The target is an antibiotic biosynthesis monooxygenase from Candidatus Aeolococcus gillhamiae, or possibly one domain of it: MAVAFLFEAEGADGSQYDEVMRGIGRAELDSDTPEGIISHIAGPTATGWRVVDVWESEEQAGRFYGSESFQKAASILPAMQQHSWQLHRLETYKAVRATGA

The starting binder is a nanobody, numbered sequentially along its chain: EVQLVESGGGLVQAGGSLRLSCAASGSLSSIVVMRWYRQAPGKQRELVASIFSDGSTDYVDSVKGRFTISRDNAENTLYLQMNSLKPEDTAVYYCWDVPYDNFFESYWGQGTQVTVSS

A model of the two together, with the target as the first chain:
């Protein structure tokens, strides 16, 4: 069953996010995509950083977030708030790349 | 807060066996993954074995076929069965976990010493 995760970190910024992504081999769009991920979106908030991940299953999400590579790379982040929910409906239209300029 | 307490270490002859235990203060059903790590004197801590909530397991190549990770949810206990022990397995063994309700809050035990004499 598809599941979404919201992660929020007060005081985190894009350079920390980029470092985490580099540490798990995802510095480039679509590189080293984890098994079962459907969508990954990330961006700044007024006070920190926010990520929303959508997965085919909770088990696949747990395998990734519990992986040694993720845990090691993410250790640089400040305290995170985490929330998840099962999806009633998921529609995706096309993949896009968010760029600064 | 989760506390992890390792036990079952000791001195054993090469070729012998030990079973390590890790008692968790929280329910194992709420845990994404549990792992055993080891650290020999003067070396970095290295991963030995992992068990995920779905029961799948992974091992470092040097222990495959000799070590078995398992868990008992009713006893809230993680195990490492270590067979055919070698002197290079000598280390302090640590258990570690991460819960489902926050993937960014991992926990370590204090360690149990395993010494394998030739």
């Amino acid at each position: 069953m598809a599941v979404a995760f919201l992660f929020e970190a007060e005081g985190a910024d894009g350079s920390q996010y980029d470092e985490v992504m580099r540490g798990i081999g995802r510095a480039e769009l679509d590189s080293d995509t984890p098994e079962g991920i459907i969508s990954h979106i990330a961006g700044p908030t007024a006070t920190g950083w926010r990520v929303v991940d959508v997965w085919e299953s909770e088990e696949q999400a747990g395998r990734f977030y519990g992986s040694e590579s993720f845990q090691k790379a993410a250790s640089i982040l400040p305290a995170m708030q985490q929330h998840s929910w099962q999806l009633h409906r998921l529609e995706t239209y096309k993949a896009v790349r968010a760029t600064g300029a | 807060e989760v506390q992890l307490v390792e036990s079952g270490g000791g001195l054993v002859q090469a070729g012998g066996s030990l079973r390590l235990s890790c008692a968790a203060s929280g329910s194992l059903s709420s845990i994404v993954v549990m792992r055993w790590y080891r650290q020999a004197p003067g070396k970095q801590r290295e991963l030995v074995a992992s068990i995920f909530s779905d029961g799948s397991t992974d091992y470092v190549d040097s222990v495959k076929g000799r070590f078995t990770i398992s868990r008992d949810n009713a006893e809230n206990t993680l195990y490492l069965q270590m067979n055919s022990l070698k002197p290079e397995d000598t280390a302090v063994y640590y258990c570690w976990d991460v819960p489902y309700d926050n993937f960014f809050e991992s926990y370590w035990g204090q360690g149990t010493q395993v010494t394998v004499s030739s």

The site combines a helical stretch of the target, from about G62 to A74, with strand residues F5, F7 and Q82 and loop residue M80. The binder's CDR1 lies against target G62 through E68, and its CDR2 surrounds target R63. CDR3 sets F103 and F104 among the target's nonpolar side chains and hydrogen bonds to target Q71, M80 and Q82. All structures and effects described here are computed, with no experiment to confirm them.

The first variant changes the binder from V to Q at position 33 and F to Y at position 103. V33 rests on target G66, while F103 sits against target F5, F7, Y65 and Q82 and makes backbone hydrogen bonds to Q71 and Q82. The variant scores below the starting design, which remains the current lead. The model finds no reliable pose. Both edits add polar groups at nonpolar contacts, a plausible cost.

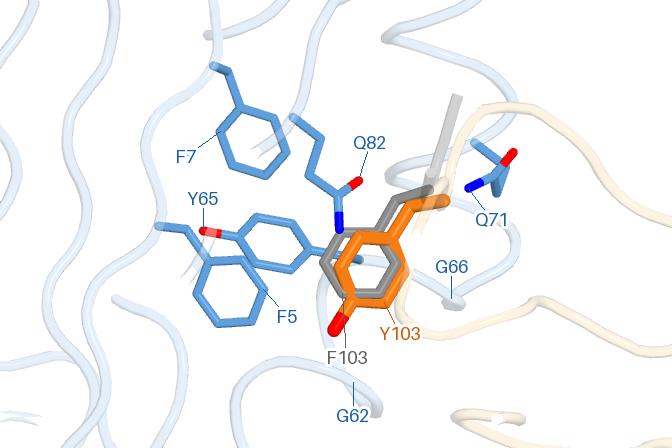
F to Y at position 103 near target F5, F7, Y65 and Q82, with the old side chain gray, the new one orange and target residues blue. Throughout, dashed lines are the polar contacts of just the one model drawn; some don't hold up in repeat predictions, and the text doesn't count them.

Next come S to T at position 56 and F to G at position 103. S56 hydrogen bonds to target R63, and F103 occupies the aromatic patch around target F5, F7 and Y65. Predicted affinity is far lower, and the binder's placement becomes uncertain. Glycine removes the ring and loosens the loop, which seems the likelier cause, although the edits are not separated.

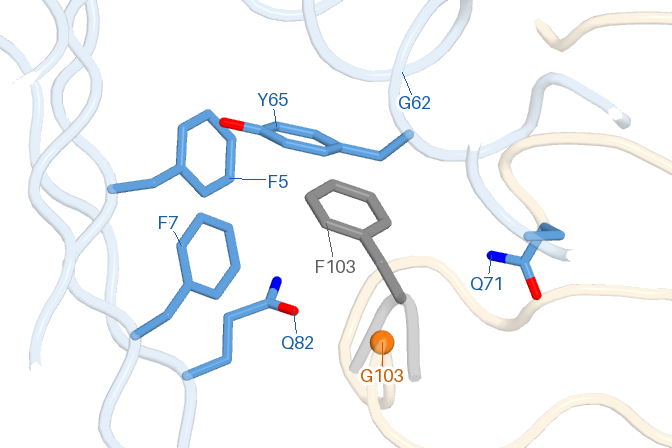
F to G at position 103, overlaid on the earlier pose, near target F5, F7 and Y65.

Another variant pairs N to F at position 102 with F to V at position 103. N102 hydrogen bonds to the backbone of target M80, next to the aromatic contacts of F103. By the model, this binder is far less likely to bind, and no dependable complex emerges. A ring one position earlier may be unable to replace the one removed.

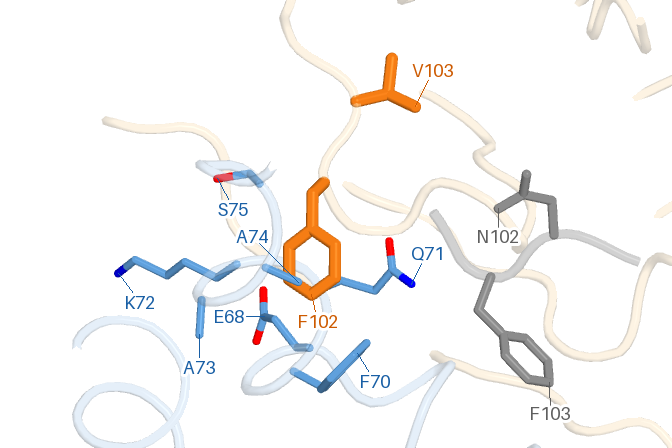
N to F at position 102 and F to V at position 103, overlaid on the earlier pose, with target F70, Q71 and A74.

In CDR2, a single edit changes F to W at position 52, where F52 lies against target R63. This is predicted to be strongly beneficial, and the variant becomes the current lead. W52 keeps R63 and also reaches target G66, although binder W96 loses touch with target Q71. Glycine leaves an exposed patch on a helix, and the broad indole probably covers it while still lying along the arginine.

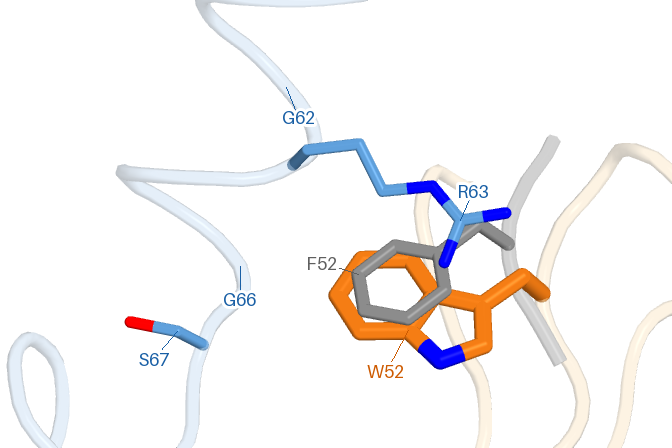
F to W at position 52, with target G62, R63, G66 and S67.

With W52 in place, the following variant makes F to L at position 103 and F to L at position 104. F103 holds its aromatic patch, and F104 contacts target F70, Q71, A74 and M80. The pair ranks worse than the current lead. L103 preserves the old contacts, but L104 retains only F70 and M80. Binder Y37 gains a hydrogen bond to target E68 and W96 returns to Q71, yet these apparently do not compensate for smaller side chains filling the nonpolar surface less fully.

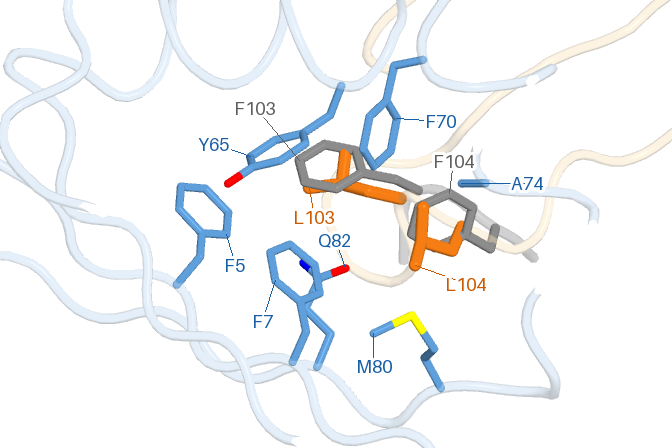
F to L at position 103 and F to L at position 104, among target F5, F7, Y65, F70 and M80.

W to E at position 52 is then combined with D to E at position 54. W52 covers target R63 and G66, while D54 forms a salt bridge with R63 close to the like-charged target E59. The result scores far below the current lead. Both glutamates form salt bridges with R63, but G66 is no longer covered from position 52, binder S56 loses its hydrogen bond, and binder L47 leaves target E68. Extra charge pairing seems a poor substitute for a broad ring here.

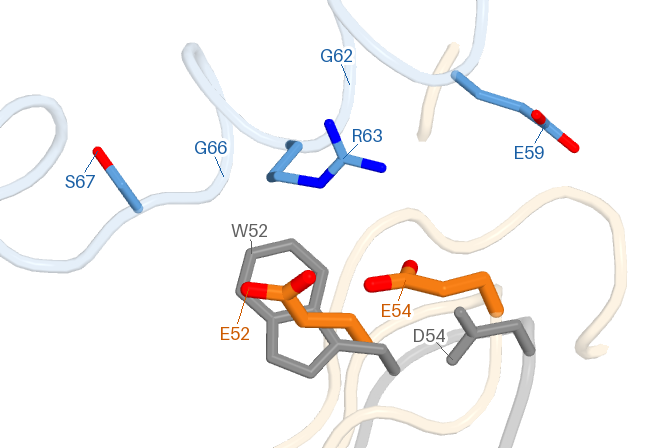
W to E at position 52 and D to E at position 54, with target E59, R63 and G66.

Back in CDR3, the edits are Y to H at position 100 and N to S at position 102. In the current lead, Y100 contacts target F5 and E58, hydrogen bonds to E58, and bonds to Q82 through its backbone. N102 only grazes target M80 and Q82. Predicted affinity falls sharply, and the model cannot settle on a pose. The shorter side chains may support the loop less well, but there are no contacts to check this against.

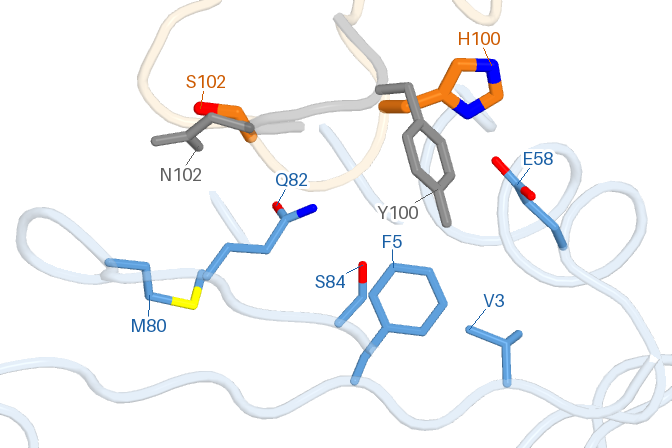
Y to H at position 100 and N to S at position 102, overlaid on the earlier pose, near target F5, E58, M80 and Q82.

N to T at position 102 is tried alone, again replacing a light contact with target M80 and Q82. The edit is predicted to be deleterious. T102 only brushes Q82, and the distant salt bridge between binder D54 and target R63 disappears. The local contacts explain little, though a branched side chain might alter the loop and shift the whole binder.

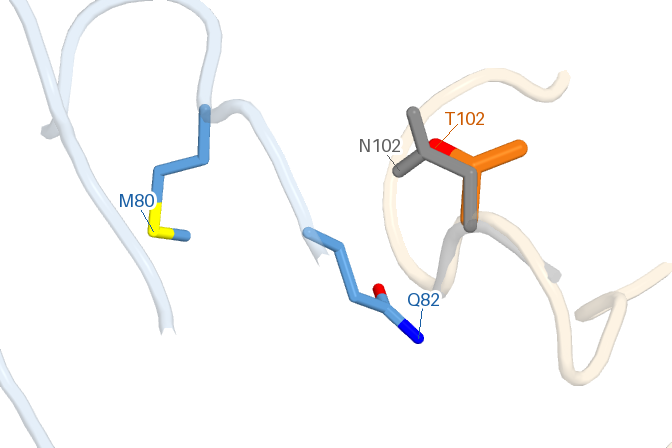
N to T at position 102, beside target M80 and Q82.

The next variant carries V to L at position 32 and S to L at position 56. V32 touches target G62, and S56 hydrogen bonds to target R63. It ranks better and takes over as the current lead. L32 stays on G62, while L56 trades the hydrogen bond for packing against R63, whose long hydrocarbon stem can suit a nonpolar neighbor. In CDR3, W96 regains target Q71, N102 bonds to the M80 backbone, and F104 reaches L77. A snugger overall fit is plausible, with the credit shared between the edits.

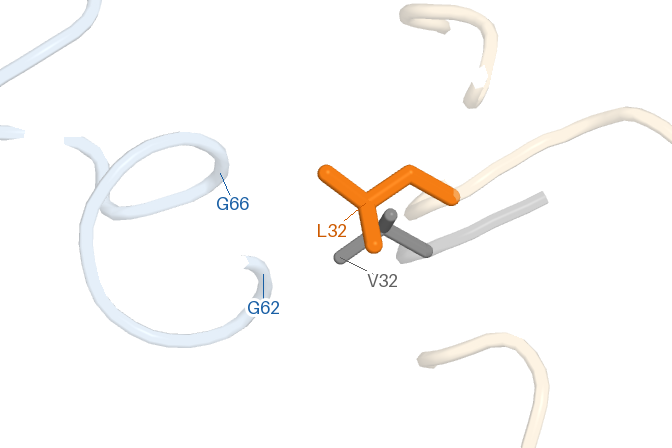
V to L at position 32, with target G62 and G66.

On this background, D to S at position 54 accompanies Y to F at position 100. D54 pairs with target R63 near E59, and Y100 bonds through its backbone to target Q82. The model rates this variant less likely to bind. F100 keeps the backbone bond and touches target E58, but S54 finds no lasting partner and binder L56 comes off R63. Losing the salt bridge may outweigh any relief from repulsion by E59.

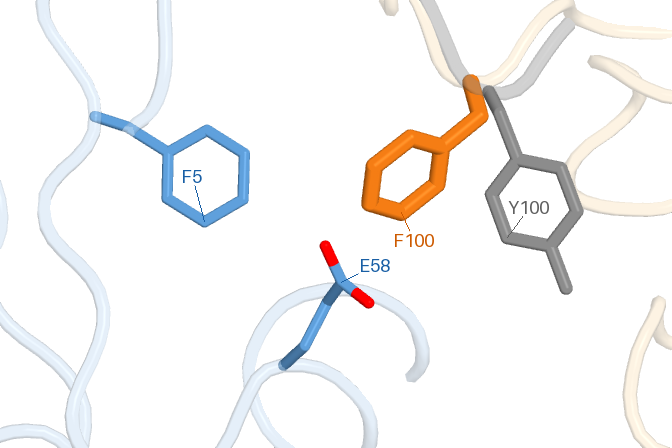
Y to F at position 100, near target F5 and E58.

L to W at position 56 and W to Q at position 96 follow, replacing side chains that rest on target R63 and Q71, respectively. Predicted affinity is lower than for the current lead. Each new residue makes only glancing contact with the old partner. The indole may fit poorly at position 56, while glutamine offers less surface at position 96.

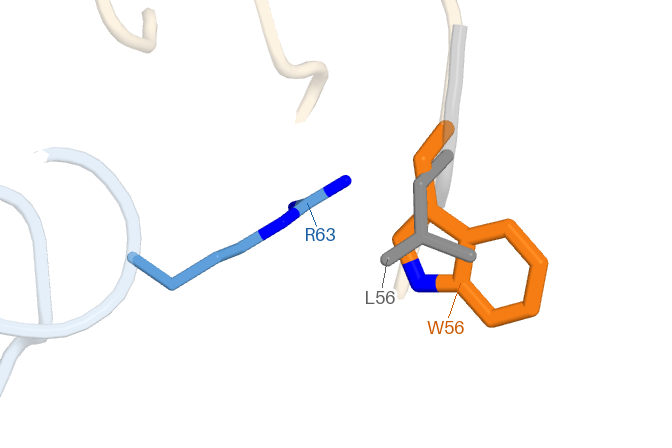
L to W at position 56, beside target R63.

A further variant makes W to R at position 52 and F to I at position 103. W52 spans target R63 and G66, and F103 meets target F5, F7 and Y65. It ranks far worse, with no trustworthy pose. Arginine would bring a positive charge up to R63, and isoleucine lacks the flat face of a ring, so either could be responsible.

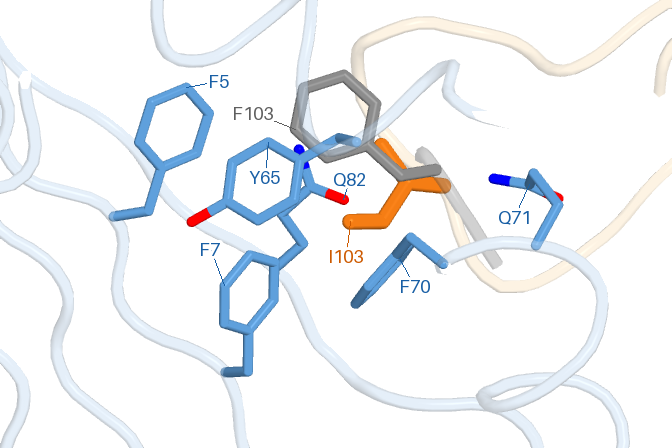
F to I at position 103, among target F5, F7, Y65 and Q82.

L to Y at position 32 is paired with F to Y at position 103. L32 lies on target G62, and F103 on the aromatic patch. Together they score below the current lead. Y32 keeps G62 and adds a hydrogen bond to the backbone of target R63. Y103 keeps its backbone bonds and touches target G62, Y65 and Q82, but loses F5 and F7. Its hydroxyl may be hard to accommodate there, which would also fit the earlier variant containing Y103.

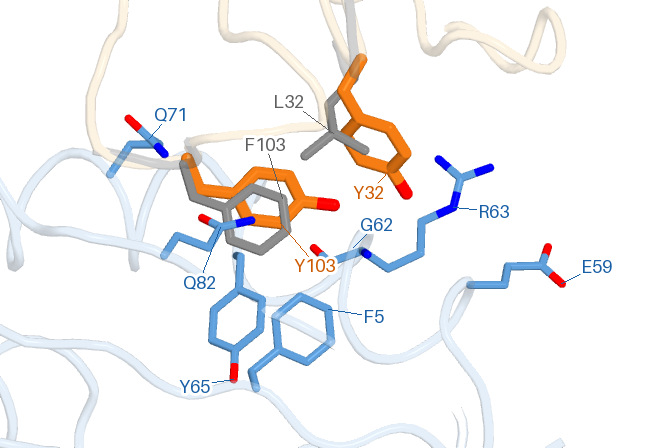
L to Y at position 32 and F to Y at position 103, with target F5, G62, R63 and Y65.

The subsequent edits are L to P at position 32 and D to T at position 54, where the old residues contact target G62 and form the R63 salt bridge, respectively. The combination is predicted to be strongly deleterious. P32 has no stable contact, and T54 lies against target E59 instead of pairing with R63. Binder L56 also leaves R63, and binder N102 loses its bond to M80. Proline may distort CDR1 while the lost charge loosens CDR2.

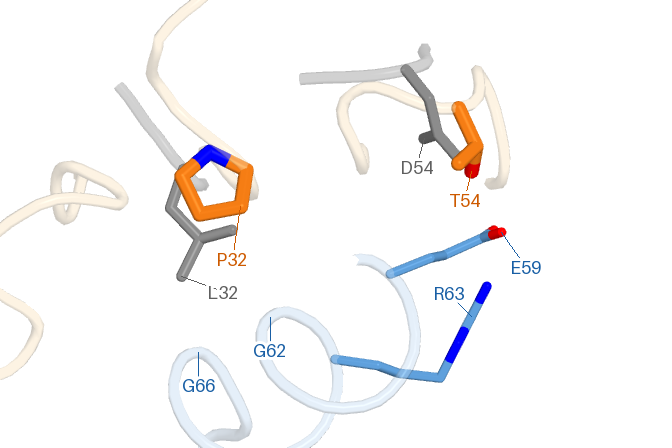
L to P at position 32 and D to T at position 54, with target E59, G62 and R63.

In CDR3, D to S at position 101 comes with E to V at position 105. D101 skims target Q82, and E105 has no consistent target contact. Predicted affinity is higher, making this variant the current lead. S101 forms a backbone hydrogen bond to Q82, while V105 remains off the target. Serine may let the loop settle closer, or removing negative charge may help against an acidic target, but neither edit is tested alone.

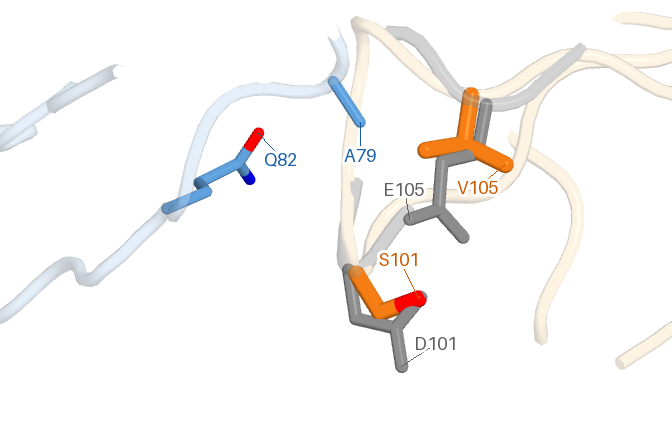
D to S at position 101 and E to V at position 105, with target A79 and Q82.

From there, L to V at position 32 is joined by D to A at position 54. L32 contacts target G62, and D54 pairs with target R63. This binder is less likely to bind, by the model. V32 still meets G62 and binder Y100 gains contact with target E58, but A54 merely brushes target E59. The missing salt bridge is again a likely cost, though the smaller valine may contribute.

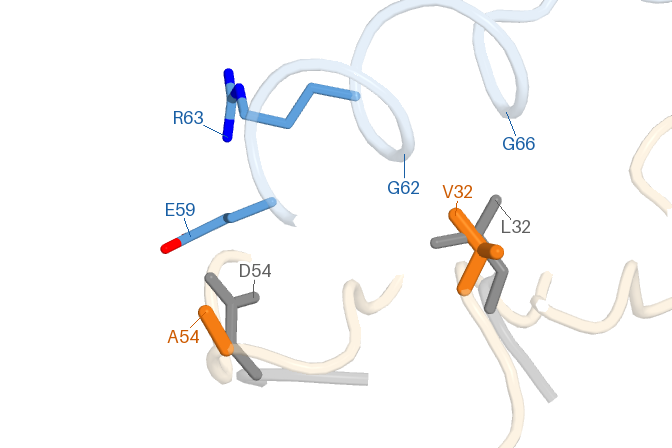
L to V at position 32 and D to A at position 54, with target E59, G62 and R63.

R to H at position 35 alters a residue that hydrogen bonds to the backbone of target G66 and lies against E68. The variant scores far below the current lead. H35 keeps the G66 bond but no longer contacts E68, while binder W96 loses target Q71 and binder F104 loses L77. Arginine's reach, and perhaps its positive charge near E68, appears to help seat the binder.

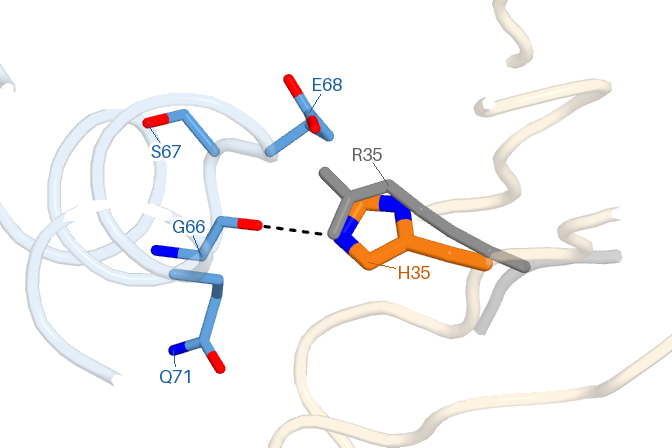
R to H at position 35, with target G66, S67, E68 and Q71.

The best design overall carries L32, W52, L56, S101 and V105. It ranks far better than the start, and its interface is predicted with confidence: EVQLVESGGGLVQAGGSLRLSCAASGSLSSILVMRWYRQAPGKQRELVASIWSDGLTDYVDSVKGRFTISRDNAENTLYLQMNSLKPEDTAVYYCWDVPYSNFFVSYWGQGTQVTVSS

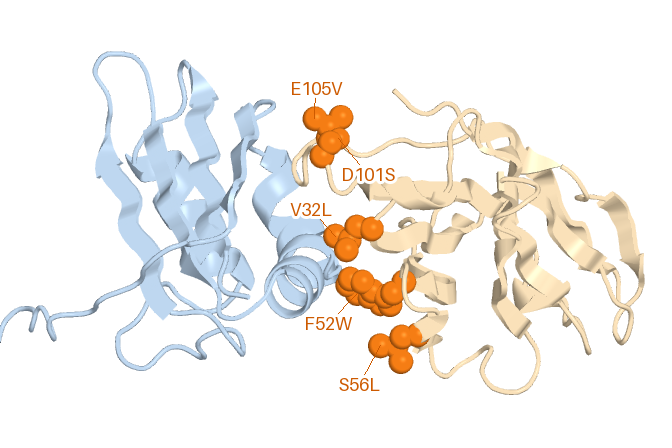
The final complex, with the target pale blue, the binder pale orange and side chains that differ from the start as orange spheres.

The predictions favor a binder that covers the target's helix while filling the nonpolar surface beside it. On the helix, the clearest preferences are tryptophan at binder position 52, over target R63 and G66, and arginine at position 35, reaching G66 and E68, since single edits support both. Aspartate at position 54 supplies the salt bridge to R63, and leucines at positions 32 and 56, favored as a pair, rest on G62 and R63.

In CDR3, the model favors phenylalanine at position 103 against target F5, F7 and Y65, and at position 104 against F7, F70, A74, L77 and M80. Every variant replacing F103 ranks worse, though each carries another edit. Binder Y100, S101 and F103 make backbone hydrogen bonds to target Q82, while N102 bonds to the M80 backbone and is preferred over threonine. S101 and V105 are supported only together.

The predictions argue against shrinking the phenylalanines or adding a hydroxyl at position 103, placing a charge at 52, removing the charge at 54, shortening R35, or putting proline at 32. Added hydrogen bonds and salt bridges do not rescue the predicted affinity of variants that give up close packing on this target.